# Fitting a helical minibinder to an antibiotic biosynthesis monooxygenase

How do you cover a protein surface where oily side chains lie among charged groups and exposed backbone? Burying nonpolar atoms is generally favorable, but a polar group that loses its water needs a new partner. This site on an antibiotic biosynthesis monooxygenase poses both problems for a 75-residue helical minibinder.

Target sequence: MGDGFRGCARPIHSHDPELGMIRSLLRMKVKPGRERAFAALFEERQIPERAMAIPGCLSVELSIIDAGEILSTALWASPEAYQGWLNSPGRVDDIAALLPLLANVPDAVSPSEICEILLTSSQPVSGD

Starting binder sequence: QLKKEIKELFDKLLKSNDKDHAFFLFAFIVAIFKEYGGPGAKLATEIFNYVFRNSQKMTVDDVKEQAKKIVDELQ

Structure prediction before any mutation:
Amino acid sequence: MGDGFRGCARPIHSHDPELGMIRSLLRMKVKPGRERAFAALFEERQIPERAMAIPGCLSVELSIIDAGEILSTALWASPEAYQGWLNSPGRVDDIAALLPLLANVPDAVSPSEICEILLTSSQPVSGD
Amino acid sequence: QLKKEIKELFDKLLKSNDKDHAFFLFAFIVAIFKEYGGPGAKLATEIFNYVFRNSQKMTVDDVKEQAKKIVDELQ
């Protein structure tokens, strides 16, 4: 507690519940064996880069949860930033392009989950 | 069997509050309906094109309304 806060290059912690940052999560079931093809198409369409171009997008990841299940996540500075992405051009074309790789079941795509960020920590680069 | 899949997708769409999720479900419904065929295939195609052209302006409720027009052609 005490002495740890006096060091230069210490990690920054925020306890402000009004940070406004949110994390979006989109869970998708893909056809067995098509996980890498899904990721390759996601990359080819530059979906992460296009999301990062939206003002207030802080990070984007595409990851595998389990065989056949992919998670698309992003961190947004505000709900308004996320809304900007949702309203951006090309998203329906992205959906149409990815659809053939998704599992042919009613719950292949779950509703996006929105997490309010209550606490965060980062490491200053200069703290090497 | 195809009618059952479309109805299941539509039920999930009606419960959705997420625009991307709604668009995915809408696209699934259209794809299955096109494979199913019949007199409604032209209508489904026209509604799909309308949704694509207007997607930036549409709400989740707008997507649900357009999907209902397609699903109603089942009977």

All structures and binding effects here are computed, so experiments might show something different. Each round changes the binder and compares the result with the baseline, the best design so far.

## Round 1: Leu25Met

The binder is altered by Leu25Met, and its predicted grip on the target tightens. In the binder's second helix, Leu25 only grazes target Pro106, while methionine lightly touches target Val109 too. Elsewhere, binder Asp20 meets target Leu86, and binder Asp18 leaves target Pro111. The longer, flexible side chain may settle more easily against the target's loop. Met25 joins the baseline.

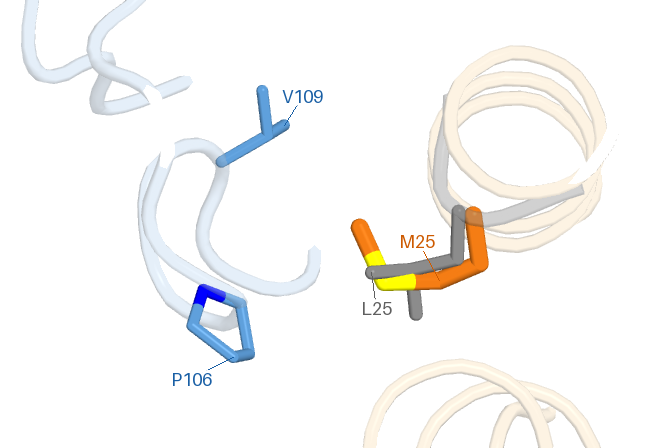
Leu25Met, with the old side chain in gray, the new one in orange, and target Pro106 and Val109 in blue. Here and below, any dashes link polar atoms that lie close in one sampled model; the text counts only contacts that most of the models share.

## Round 2: Gln56Leu

Gln56Leu is worth a look, because it impairs predicted binding. Gln56, in the binder's third helix, hydrogen-bonds to the backbone of target Asn87 and rests against Ser88 and Pro89. Leucine touches all three but cannot form that bond. Binder Lys19 also loses its hydrogen bond to target Asn87, and binder Asp20 leaves target Leu86. Any of these losses may contribute, and Gln56 stays.

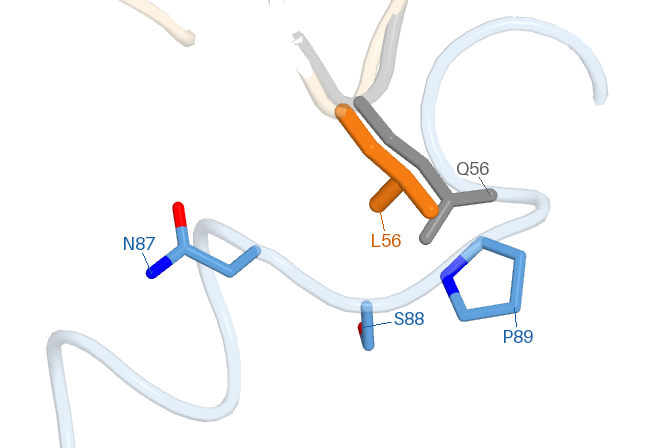
Gln56Leu beside target Asn87, Ser88 and Pro89.

## Round 3: Ser55Asn/Gln56Trp

Against the target, the Ser55Asn/Gln56Trp form is predicted to perform worse than the baseline. Binder Ser55 normally touches target Val92, while its neighbor lies along target Asn87 to Pro89. Both replacements are larger and might crowd this edge, but the variant cannot be placed reliably, and neither change can be blamed alone. Both are dropped.

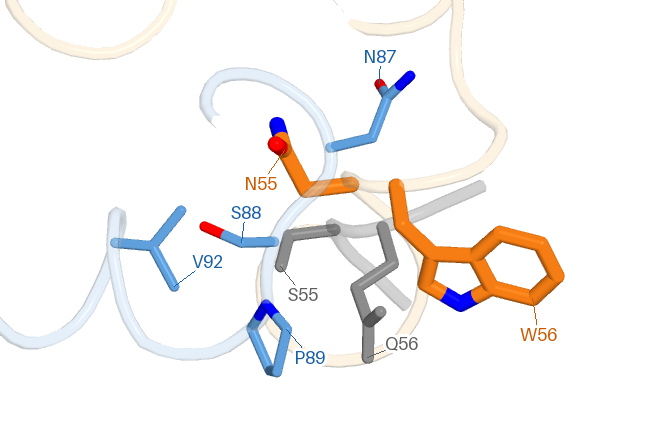
Ser55Asn/Gln56Trp with target Asn87, Ser88, Pro89 and Val92.

## Round 4: Leu9Phe

If we introduce Leu9Phe, we see much tighter predicted binding. From the binder's first helix, leucine reaches target Pro106, whereas phenylalanine covers both Pro106 and Val105. Aromatic rings often sit well against proline, and the broader side chain probably buries more of this nonpolar stretch of loop. Phe9 is carried forward.

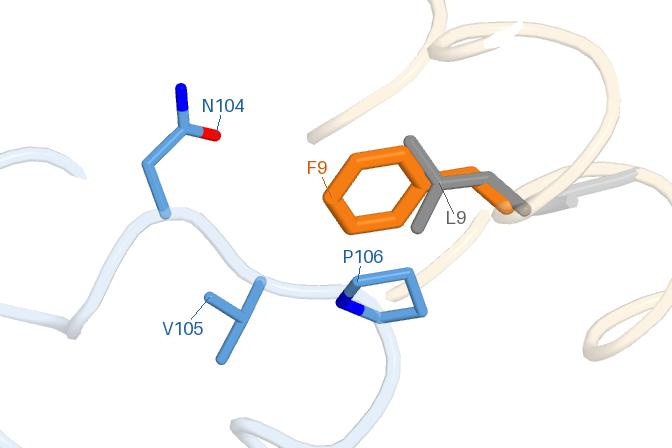
Leu9Phe near target Asn104, Val105 and Pro106.

## Round 5: His21Ile/Phe48Met

Carrying His21Ile/Phe48Met, the binder is expected to attach far less firmly. His21, in its second helix, hydrogen-bonds to the backbone of target Val109 and lies along Val109, Ser110 and Pro111. Phe48, in its third helix, contacts target Val92 and Ala96.

Isoleucine cannot supply that side-chain bond, and methionine lacks phenylalanine's flat face. Either loss could matter, but no dependable structure emerges and the two effects cannot be separated. The baseline stands.

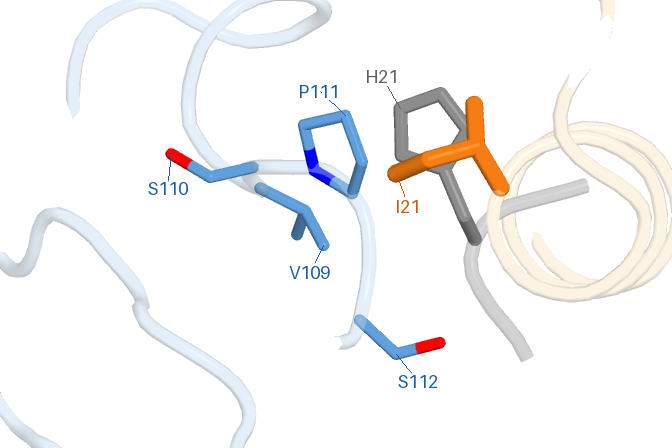
His21Ile alongside target Val109, Ser110, Pro111 and Ser112.

## Round 6: Phe28Met

The binder is altered by Phe28Met, which greatly loosens its modelled grip. The ring extends from the second helix to target Leu99, Leu102 and Ala108. A slender methionine may be unable to span this hydrophobic patch, although the variant's position is too uncertain to show its contacts. Phe28 is kept.

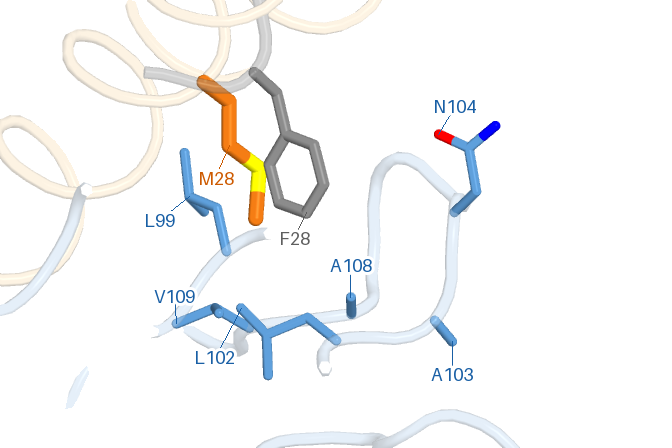
Phe28Met among target Leu99, Leu102, Ala103, Asn104, Ala108 and Val109.

## Round 7: Phe24Met

Phe24Met deserves a look, because it severely impairs computed binding. Binder Phe24, one helical turn from Phe28, touches Ile95 in a target helix and Leu102 and Val109 in the following loop. Bridging them plausibly takes a broad, rigid side chain. The methionine variant yields no trustworthy arrangement to inspect, and it is set aside.

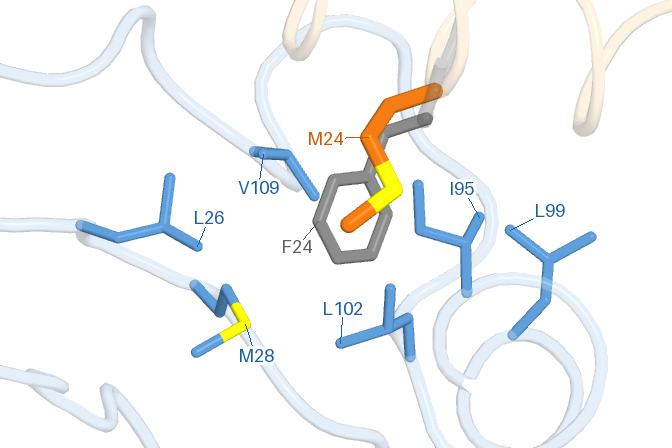
Phe24Met with target Leu26, Met28, Ile95, Leu99, Leu102 and Val109.

## Round 8: Lys12Phe

The Lys12Phe form performs about on a par with the baseline in the predictions. Lys12, in the binder's first helix, already leans on target Pro106. Phenylalanine keeps that contact and adds target Asp107. Binder Asp18 regains target Pro111, but binder Glu8 and Ser55 lose target Pro106 and Val92, respectively. These shifts may cancel out, and Lys12 remains.

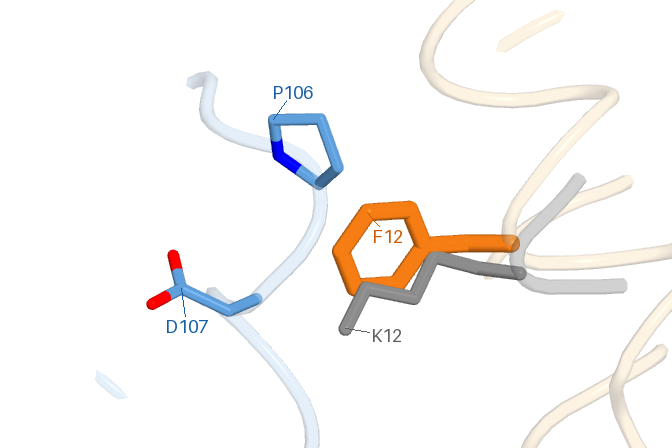
Lys12Phe next to target Pro106 and Asp107.

## Round 9: Phe24Ile

If we introduce Phe24Ile, we see far looser modelled binding. Isoleucine retains target Ile95 and Val109 but misses Leu102. Binder Phe28 picks up target Asn104, while binder Phe48 loses target Ala96. Since isoleucine is also strongly hydrophobic, the result suggests that reach and shape matter here. The baseline keeps Phe24.

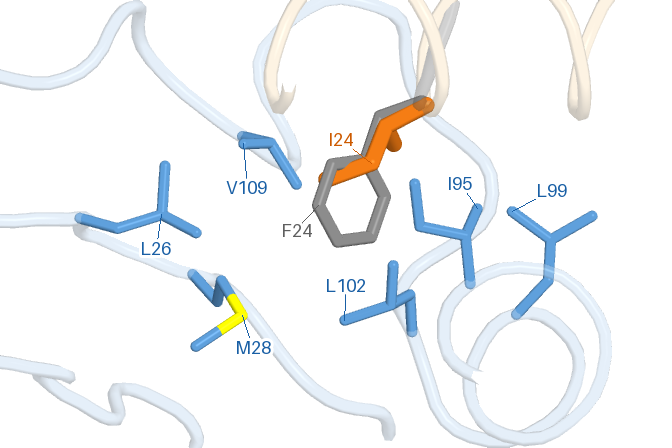
Phe24Ile amid target Leu26, Met28, Ile95, Leu99, Leu102 and Val109.

## Round 10: Met25Ser

Carrying Met25Ser, the binder is predicted to attach much less firmly. Methionine's glancing contacts with target Pro106 and Val109 disappear, serine finds no lasting partner on the target, and binder Phe52 loses target Val92. These losses hardly explain so large an effect. Serine favors helices less than leucine or methionine does, so the binder's own structure may suffer. Met25 stays.

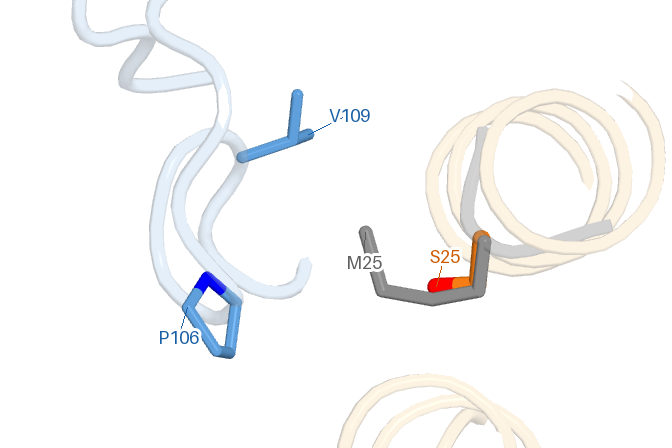
Met25Ser near target Pro106 and Val109.

## Round 11: Ala27Val/Gln56Pro

The binder is altered by Ala27Val/Gln56Pro, and its computed grip tightens. In the second helix, Ala27 touches only target Leu99, whereas valine also reaches Ile95 and Ala96. Proline keeps target Pro89 but gives up glutamine's contacts with Asn87 and Ser88, including the hydrogen bond. Binder Ser55 also leaves target Val92.

Valine may fill space along the target helix, but neither change is tested alone, so the credit belongs to the pair. The hydrogen bond from position 56 appears dispensable in this combination. Both changes enter the baseline.

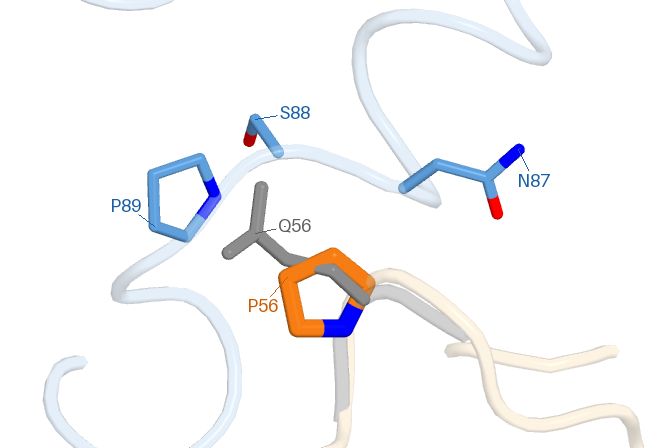
Gln56Pro beside target Asn87, Ser88 and Pro89.

## Round 12: Phe52Ala

Phe52Ala merits attention, because it improves predicted binding. In the binder's third helix, phenylalanine contacts target Val92 and Asp93, while alanine keeps only Val92. Contacts appear elsewhere, however: binder Asp18 with target Pro111, binder Phe24 with target Met28, and binder Pro56 with target Asn87. Removing a bulky ring beside a charged residue may let the whole binder seat better. Ala52 is adopted.

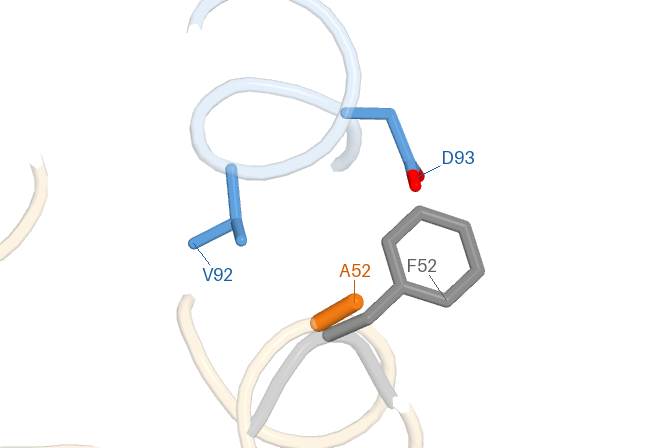
Phe52Ala with target Val92 and Asp93.

## Round 13: Glu8Gln

Against the target, the Glu8Gln form is expected to perform much like the baseline. Glu8, in the binder's first helix, skims target Pro106. Glutamine rests on it more fully, while binder Asp20 loses target Leu86. The two side chains are similar in size, and the charge seems to matter little here. Glu8 is retained.

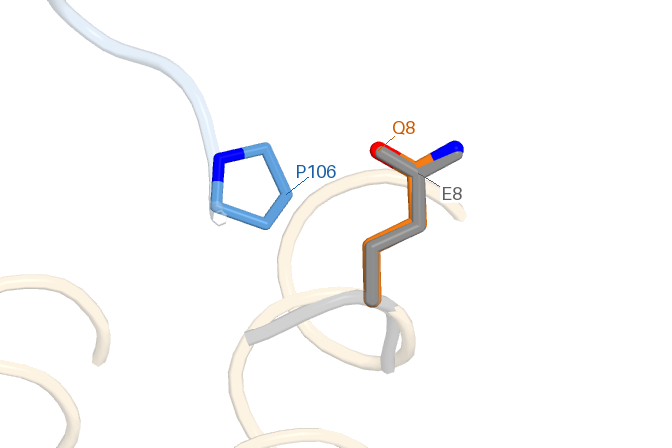
Glu8Gln next to target Pro106.

## Round 14: Phe24Leu

If we introduce Phe24Leu, predicted binding becomes much looser. In this baseline, binder Phe24 reaches the target's strand residues Leu26 and Met28 as well as Ile95, Leu102 and Val109. Leucine misses Met28 and Leu102. Binder Phe28 also loses target Ala108, though binder Lys19 gains target Leu86. Like isoleucine, leucine apparently underfills the pocket, so Phe24 stays.

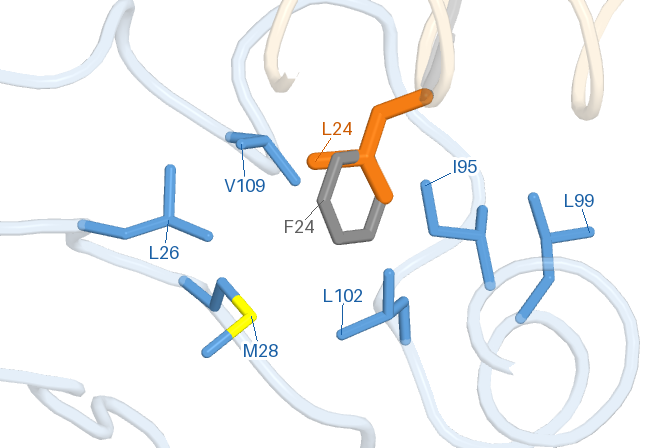
Phe24Leu among target Leu26, Met28, Ile95, Leu99, Leu102 and Val109.

## Round 15: Asp18His

Carrying Asp18His, the binder is modelled to attach with about equal firmness. Asp18, in a binder loop, touches target Pro111 and hydrogen-bonds to the backbone and side chain of Ser112. Histidine instead bonds to target Tyr82 and touches Leu86 and Ser112. Binder Phe24, Phe28 and Pro56 lose target Met28, Ala108 and Asn87, respectively. The new interactions seem to offset the losses without surpassing them, and Asp18 remains.

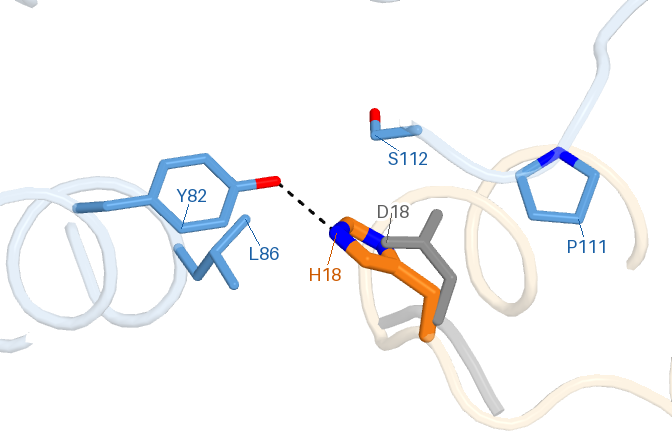
Asp18His with target Tyr82, Leu86, Pro111 and Ser112.

## Round 16: Phe23Ile/Ala31Ile

The binder is altered by Phe23Ile/Ala31Ile, and its predicted grip loosens. Both positions lie in its second helix. Ile23 touches target Val92 and Ile95, as the ring does, and Ile31 presses against target Leu99, which alanine only brushes. These contacts do not explain the decline, which could come from either change. Neither is kept.

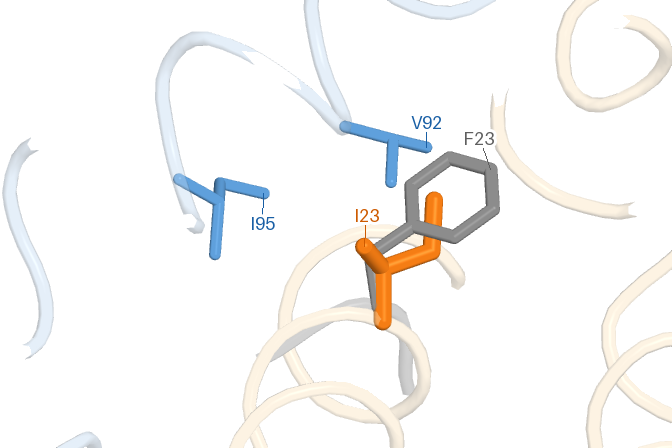
Phe23Ile beside target Val92 and Ile95.

## Round 17: Lys12Met

Lys12Met is worth examining, because it leaves computed binding essentially unmoved. Methionine lies against target Pro106 just as lysine does. Together with the phenylalanine result, this suggests that the position offers a nonpolar surface that several side chains can supply, including lysine with its hydrocarbon stem. The baseline is unchanged.

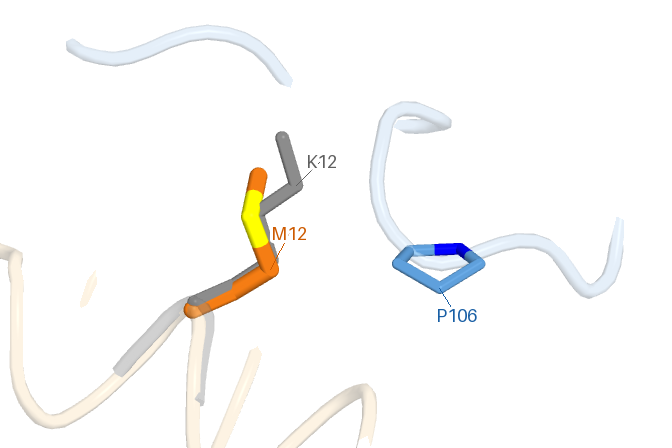
Lys12Met near target Pro106.

## Round 18: Phe24Met

Made on the current baseline, the Phe24Met form is predicted to perform worse. This time its contacts can be read: methionine holds target Ile95 and Val109 but loses Leu26, Met28 and Leu102. A new salt bridge between binder Lys12 and target Asp107 apparently does not compensate. As with isoleucine and leucine, incomplete filling of the pocket is the likely cause. Phe24 is retained.

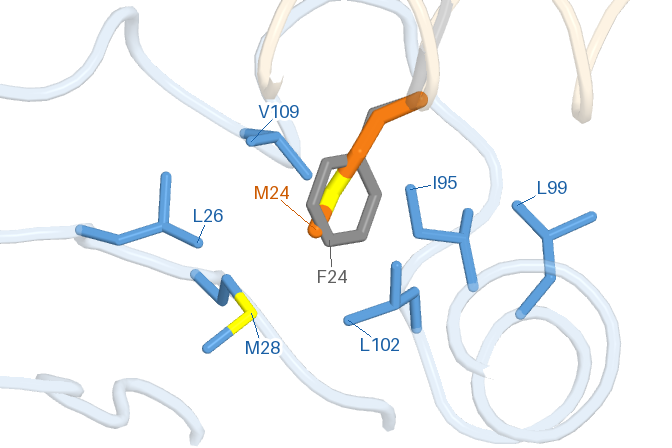
Phe24Met amid target Leu26, Met28, Ile95, Leu99, Leu102 and Val109.

## The resulting design

The best design in the series carries Leu9Phe/Leu25Met/Ala27Val/Phe52Ala/Gln56Pro. It is predicted to bind far better than the start, and its interface is modelled with confidence.

Final binder sequence: QLKKEIKEFFDKLLKSNDKDHAFFMFVFIVAIFKEYGGPGAKLATEIFNYVARNSPKMTVDDVKEQAKKIVDELQ

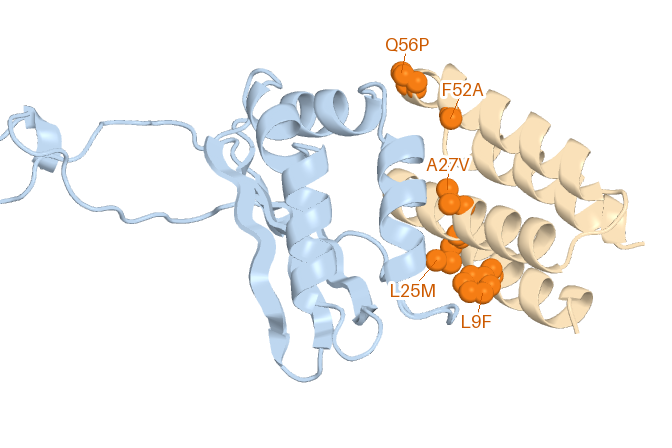
The whole final complex, with the target in pale blue, the binder in pale orange, and side chains that differ from the start as orange spheres.

## What this target wants from a binder

The predictions favor an aromatic center on the binder's second helix. Phe24 fills the pocket formed by target Leu26, Met28, Ile95, Leu102 and Val109, while binder Phe28 covers target Leu99, Leu102 and Ala108. Another ring, binder Phe9, suits target Val105 and Pro106. Methionine is preferred at binder position 25 despite its light contact, and small alanine does better than phenylalanine at 52. Binder Val27 and Pro56 are favored as a pair, and the case for keeping His21, Phe23 and Phe48 also rests on paired changes.

Around this center, the model pairs up polar groups. Binder Glu5, Asp18, Lys19 and His21 hydrogen-bond to target Asn104, Ser112, Asn87 and the Val109 backbone, respectively, and binder Asp20 forms a salt bridge with target Arg91. Most of these links are not tested individually. Binder positions 8, 12 and 18 accept the alternatives tried, without clear gain.

The predictions argue most strongly against non-aromatic replacements at binder position 24, methionine at 28, serine at 25, and His21Ile/Phe48Met. They also disfavor Gln56Leu, Ser55Asn/Gln56Trp and Phe23Ile/Ala31Ile. Overall, they favor broad rings where the target offers a matching nonpolar surface, and less bulk where the binder's third helix passes target Val92 and Asp93.